Target, excisionase: MPKAEIIYRPANQSEKATYGDYAHLCQIWEGLTVGTAKGWAAEMREHPDFRQFIDNPTHRIVFVNYEGFRLFVKWKSRNRYRPKKETLAEMLENIKREKQLGV

Starting nanobody, numbered sequentially along the chain: QVQLVESGGALVQPGGSLRLSCAASGFTSGLYLISWYRQAPGKEREWVAAIISGTGSTSYEDSVKGRFTISRDDARNTVYLQMNSLKPEDTAVYYCARTDLPGLDTYTYWGQGTQVTVSS

Co-folded model of the target and the binder:
Amino acid sequence: MPKAEIIYRPANQSEKATYGDYAHLCQIWEGLTVGTAKGWAAEMREHPDFRQFIDNPTHRIVFVNYEGFRLFVKWKSRNRYRPKKETLAEMLENIKREKQLGV
Amino acid sequence: QVQLVESGGALVQPGGSLRLSCAASGFTSGLYLISWYRQAPGKEREWVAAIISGTGSTSYEDSVKGRFTISRDDARNTVYLQMNSLKPEDTAVYYCARTDLPGLDTYTYWGQGTQVTVSS
């Protein structure tokens, strides 16, 4: 999303990550359009670390793991201009070390 | 009540190999990261390797890349660190750590550690 900030607004903080369709993703992520959600889900399906978070039982039906989508958005932001992209495990460890070091 | 238990640490000669185990119990299923850290006397704890649940994506600290391999056995709830071509600088207490990911760092659970000594 090049110009609008997409803001994470979780609907329920007491439950584990669940799946939802594109409309529900757009309710959670202020500023996210259905078109963008579909495009990013397509990217996730092609990515070995993120395809586990997308379930498409039919062409018209999609289930997106909310936690996986949040990680993907973070990954896109961190890796937009990196010549070598982080794996998901690498990203998560880097984030942990950055918080411990105040970076 | 969750628990991580490391084992497999030993005294080994330079060039030798060891396999460390991290057995997990009491955890619920979900997205998580298992990491190995190490701490040598008088030094800060440093990250060594990590593996994520699900697809098994891995990452390694540069100095161990090509020598150490992290893997999972989901049936045994155990993560392994295979350490080859060991050097005296690998001497440390090795810890496994599990981070549950709903908050990207909400909870990290630590084992008690296992001593690896590589003596010349």

Every complex described here is a computed model, and every binding outcome is a prediction rather than a measurement.

## Candidate 1

Q: What does S35Y/T55L, spanning the nanobody's CDR1 and CDR2, do?

A: It is expected to reduce affinity. Ser35 hydrogen-bonds to target Glu93 and binder Thr55 rests against target Gln52, whereas the variant cannot be placed reliably. Either larger side chain may crowd its site.

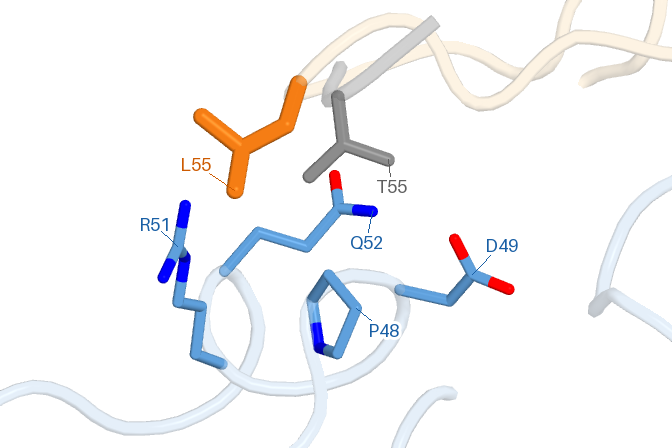
T55L, with the old side chain gray, the new one orange, and target Pro48, Asp49, Arg51 and Gln52 blue. Dashes in these pictures mark polar contacts in a single prediction; the text goes by what most predictions agree on, which may be fewer bonds.

## Candidate 2

Q: How does S29D/G54Q, in the same loops, fare?

A: It is a poorer predicted binder, with no dependable model of the complex. Beforehand, binder Ser29 has no steady partner and Gly54 only grazes target Gln52, so lost contacts explain little.

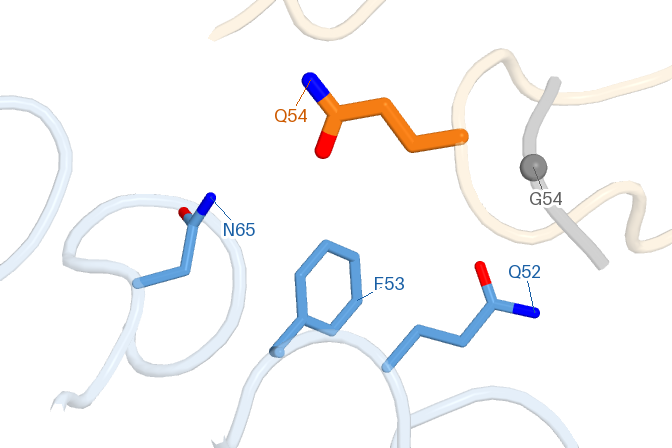
G54Q beside target Gln52, Phe53 and Asn65.

## Candidate 3

Q: What if G54I puts a branched hydrophobic residue in CDR2?

A: The candidate is expected to be a weaker binder. Glycine's light touch on target Gln52 gives way to an uncertain binding arrangement. The loop, as it stands, may not accommodate the bulk.

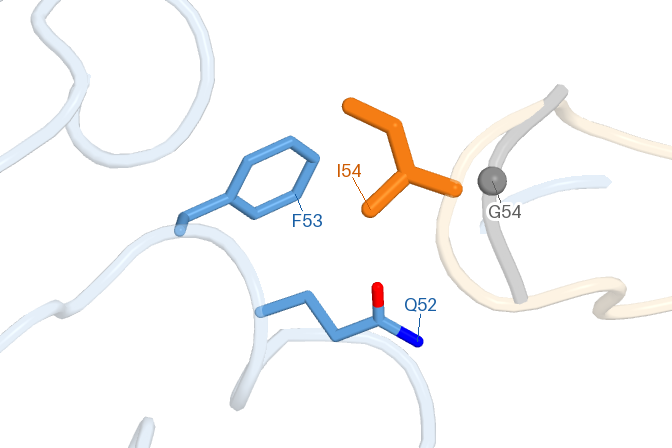
G54I beside target Gln52 and Phe53.

## Candidate 4

Q: Do the charges that T58E/G103R adds to CDR2 and CDR3 matter?

A: Predicted affinity is about the same, and the start remains the running best. Binder position 58 keeps its hydrogen bond to target Thr87, which uses the binder's backbone. Gly103 brushes target Arg70, while Arg103 finds no steady partner. Binder Pro102 gains target Glu67, and binder Leu104 trades target Leu71 and Lys74 for Ile95.

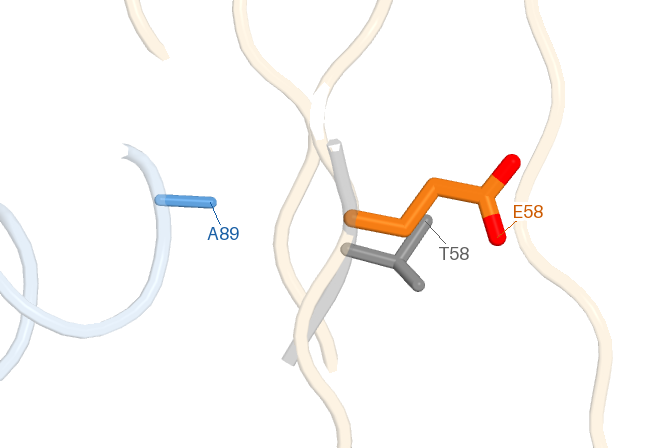
T58E near target Ala89.

## Candidate 5

Q: What follows when T28W/A50R enlarges residues in CDR1 and CDR2?

A: Affinity is expected to fall. Binder Thr28 has no steady contact, but Ala50 lies against target Glu93. Arginine could pair with that acid, yet no reliable complex emerges, perhaps for lack of room.

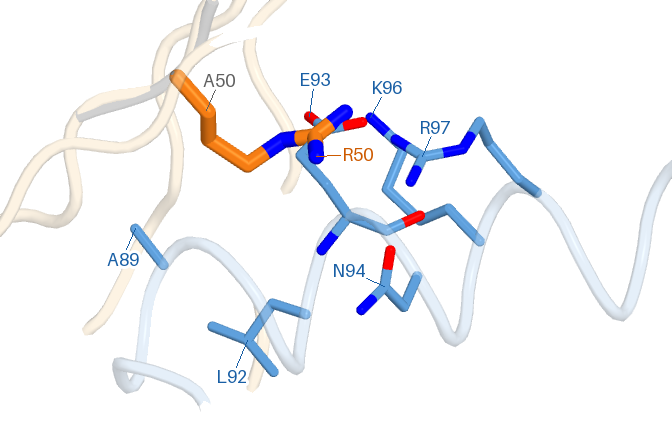
A50R laid onto the earlier design's pose, near target Ala89, Leu92, Glu93 and Lys96.

## Candidate 6

Q: How does CDR2 take I52Y/T55N?

A: The result is a poorer predicted binder. Binder Ile52 meets target Leu88, and binder Thr55 meets target Gln52; their replacements cannot be located with confidence. Tyrosine may be too large for the leucine contact, though asparagine could also contribute.

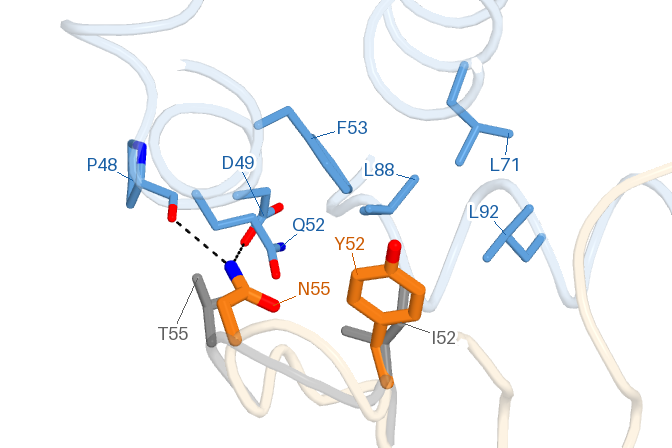
I52Y/T55N among target Asp49, Gln52, Phe53, Leu88 and Leu92.

## Candidate 7

Q: What about leucine in CDR2, through G54L?

A: This substitution is expected to reduce affinity. Glycine's faint contact with target Gln52 is again replaced by an unresolved complex. Glutamine, isoleucine and leucine together suggest limited space or flexibility in this version of the loop.

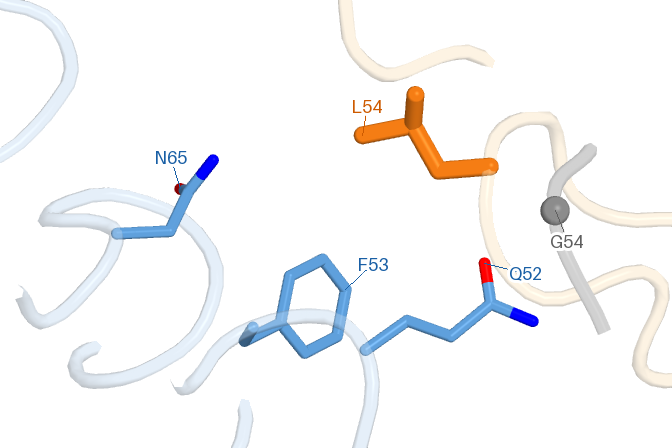
G54L beside target Gln52, Phe53 and Asn65.

## Candidate 8

Q: What happens when CDR2 neighbors change together in G54I/T55S?

A: The candidate is expected to be a stronger binder and becomes the running best. Ile54 lies against target Gln52 and Phe53. Ser55 gives up threonine's contact with target Gln52, touches Phe53 and hydrogen-bonds to the backbone of target Asp49. New hydrogen bonds also join binder Tyr37 to target Lys96, and binder Ser57 to the backbone of target Leu88.

Since G54I alone fares worse, the smaller serine plausibly lets the loop settle with isoleucine against the target helix. Serine's effect without isoleucine is untested.

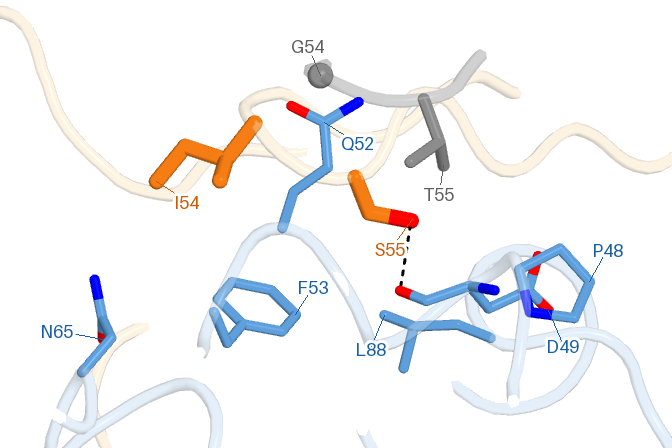
G54I/T55S with target Asp49, Gln52, Phe53 and Leu88.

## Candidate 9

Q: On this new background, what does A50Q/T99G do?

A: It is expected to reduce affinity sharply, and yields no trustworthy complex. In CDR2, glutamine may crowd target Glu93 where alanine fits. In CDR3, glycine removes the threonine that touches and hydrogen-bonds to target Lys96. The two effects cannot be separated.

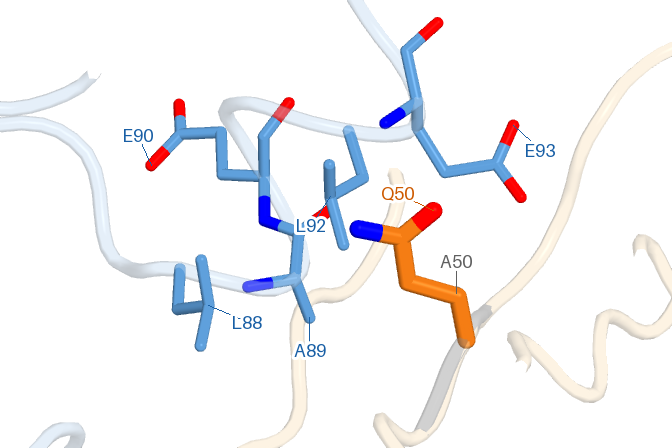
A50Q laid onto the earlier design's pose, near target Ala89, Leu92 and Glu93.

## Candidate 10

Q: Does T58I/P102K, in CDR2 and CDR3, shift the balance?

A: Predicted binding is essentially unchanged, so neither substitution is kept. Ile58 preserves the backbone hydrogen bond to target Thr87. Lys102 loses proline's contact with target Glu67, and binder Leu104 loses a backbone hydrogen bond to target Lys99, suggesting that both contacts are dispensable.

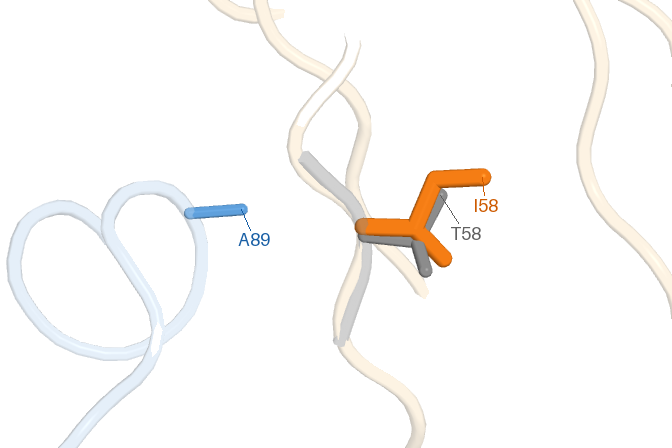
T58I near target Ala89.

## Candidate 11

Q: How does an aromatic ring in CDR2, from I54Y, compare?

A: It makes a far poorer predicted binder. Isoleucine fits against target Gln52 and Phe53, while the tyrosine variant has no well-defined placement. Its long, rigid ring probably exceeds the available space.

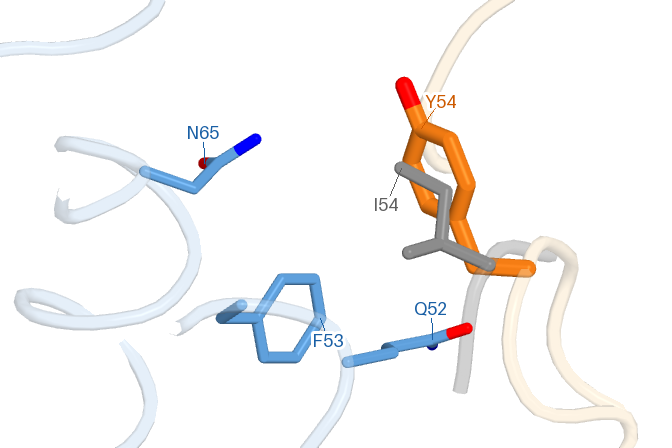
I54Y beside target Gln52, Phe53 and Asn65.

## Candidate 12

Q: What does an acid in CDR3, T108D, bring?

A: It is expected to enhance affinity and is carried forward. Thr108 only skims target Lys96, but Asp108 forms a salt bridge with it. Pairing opposite charges apparently outweighs the packing that binder Thr99 loses against the same lysine.

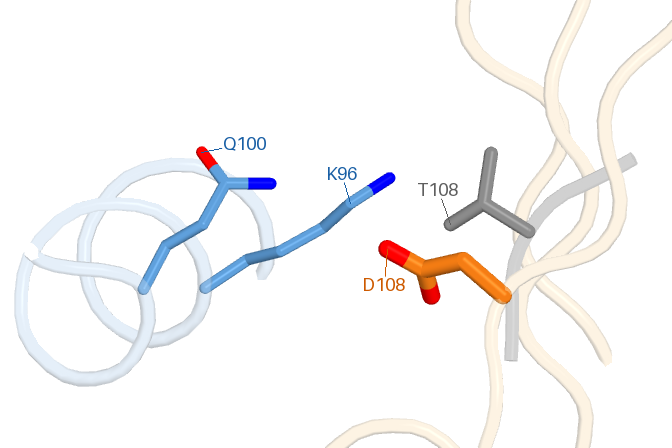
T108D with target Lys96 and Gln100.

## Candidate 13

Q: How does L31H/S57K, in CDR1 and CDR2, turn out?

A: The candidate is expected to be a much weaker binder, and its placement is uncertain. Leu31 ordinarily contacts target Phe53, Glu67 and Leu71, a largely hydrophobic patch that histidine may suit poorly. Binder Ser57 hydrogen-bonds to target Asp49 and the backbone of Leu88 and Ala89, a close network that a long lysine is unlikely to reproduce.

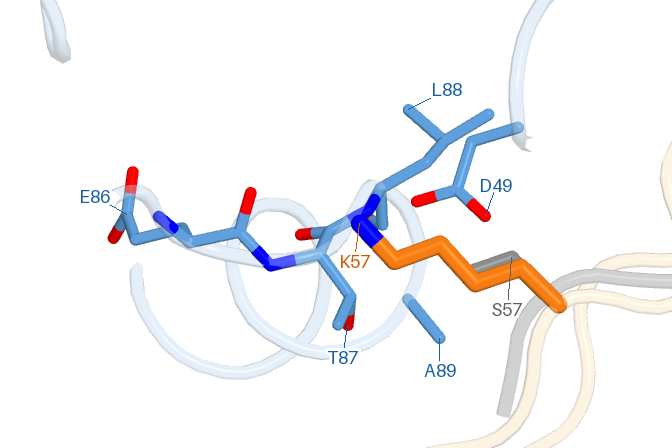
S57K laid onto the earlier design's pose, near target Asp49, Glu86, Leu88 and Ala89.

## Candidate 14

Q: What comes of S29D/L33P in CDR1?

A: Affinity is expected to drop steeply, and no convincing complex forms. Binder Ser29 lacks a steady contact, whereas Leu33 sits against target Leu92 and Glu93. Proline may remove that packing and distort the backbone, although S29D is never tested alone.

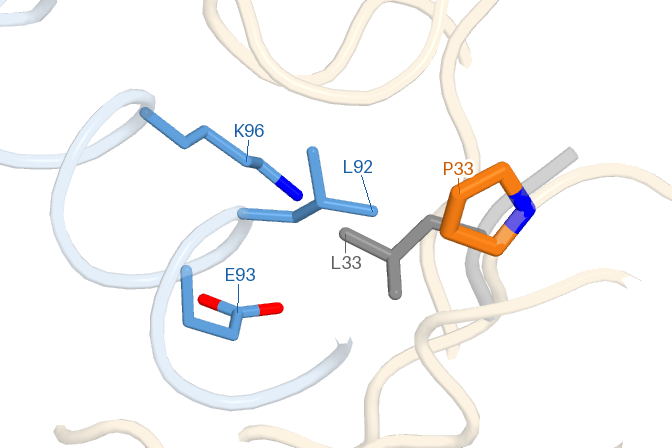
L33P laid onto the earlier design's pose, near target Leu92, Glu93 and Lys96.

## Candidate 15

Q: What is the effect of a positive charge in CDR1, through S35R?

A: It gives a far poorer predicted binder. Serine hydrogen-bonds to target Glu93, but with arginine the interface cannot be modeled reliably. Considered alongside the earlier tyrosine, this suggests that small size matters more here than complementary charge.

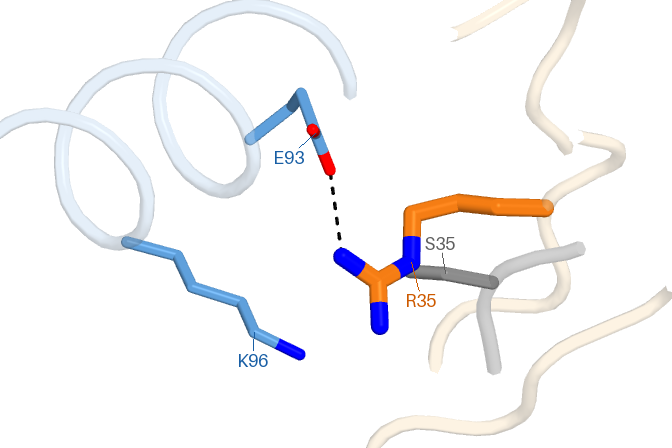
S35R with target Glu93 and Lys96.

## Candidate 16

Q: What if L104N makes CDR3 more polar?

A: Expected affinity stays about level, and the running best keeps leucine. Leu104 touches target Arg70 and makes a backbone hydrogen bond to target Lys99; Asn104 merely grazes target Lys96. Binder Pro102 and Asp105 gain contacts while Leu31, Leu33 and Thr99 lose some, and these shifts may cancel.

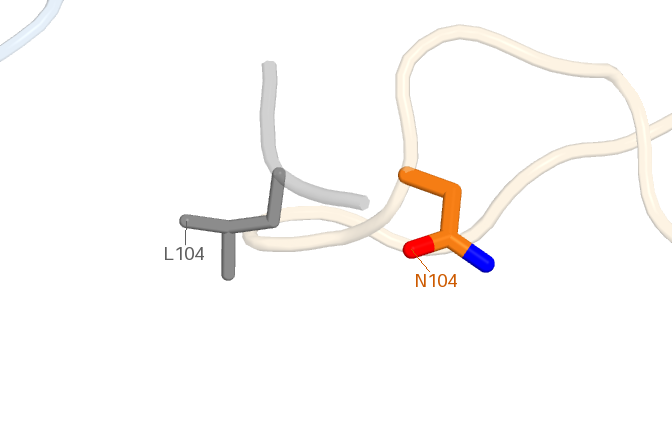
L104N, with the old binder laid onto the new pose.

## Candidate 17

Q: What do the conservative substitutions S29T/I52V do?

A: They produce a better predicted binder, which becomes the running best. CDR1 position 29 still has no steady partner. In CDR2, Val52 keeps isoleucine's contacts with target Leu88 and Leu92 and adds Ala89. The shorter side chain may allow a closer fit, though neither substitution is tested alone.

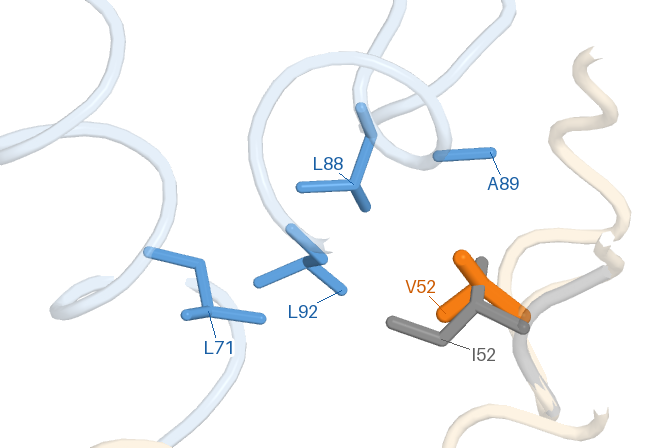
I52V among target Leu71, Leu88, Ala89 and Leu92.

## Candidate 18

Q: How does CDR2 respond to S57M?

A: The substitution is expected to reduce affinity greatly. Serine hydrogen-bonds to target Asp49 and the backbone of Leu88 and Ala89, while the methionine variant finds no dependable fit. Added length and a missing hydroxyl probably disrupt that network.

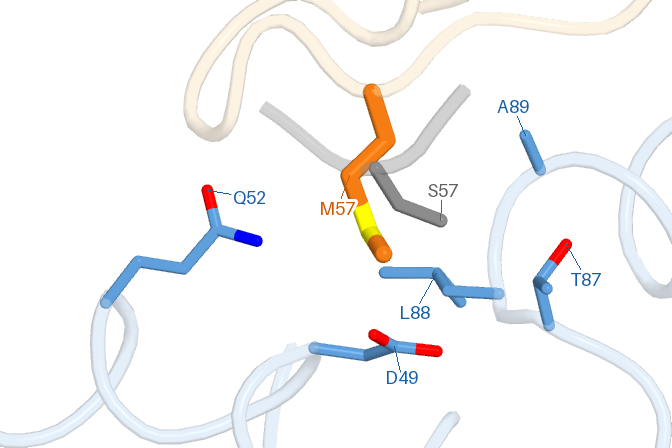
S57M among target Asp49, Gln52, Thr87, Leu88 and Ala89.

## What the predictions favor

The best design overall is candidate 17, which carries S29T/I52V/G54I/T55S/T108D and is expected to be a far stronger binder than the start.

Final sequence: QVQLVESGGALVQPGGSLRLSCAASGFTTGLYLISWYRQAPGKEREWVAAIVSISGSTSYEDSVKGRFTISRDDARNTVYLQMNSLKPEDTAVYYCARTDLPGLDTYDYWGQGTQVTVSS

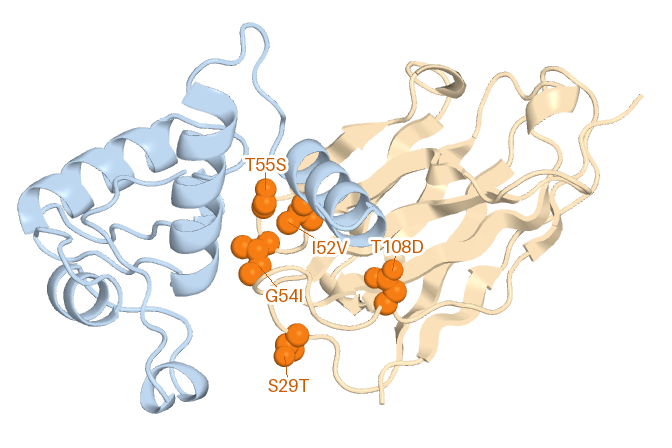
The final complex, with the target pale blue, the binder pale orange and side chains that differ from the start as orange spheres.

The predictions favor medium-sized hydrophobic side chains against the target's helices. Binder Leu31 and Ile54 cover target Phe53, while binder Leu33, Val52 and Leu101 gather around target Leu92. Isoleucine at binder position 54 is favored with serine at 55, but not with threonine.

Short polar side chains supply much of the rest: binder Ser55 and Ser57 at target Asp49, binder Ser35 at target Glu93, and binder Thr99 and Asp108 at target Lys96, where a negative charge is favored. Binder position 58, which bonds through its backbone, tolerates the changes tried, as do positions 102 to 104.

The models disfavor long or bulky residues at binder positions 35 and 57, even oppositely charged ones beside a target acid, and tyrosine at 54. Paired substitutions also caution, less conclusively, against enlarging positions 50 and 52, or introducing His31, Pro33 or Gly99.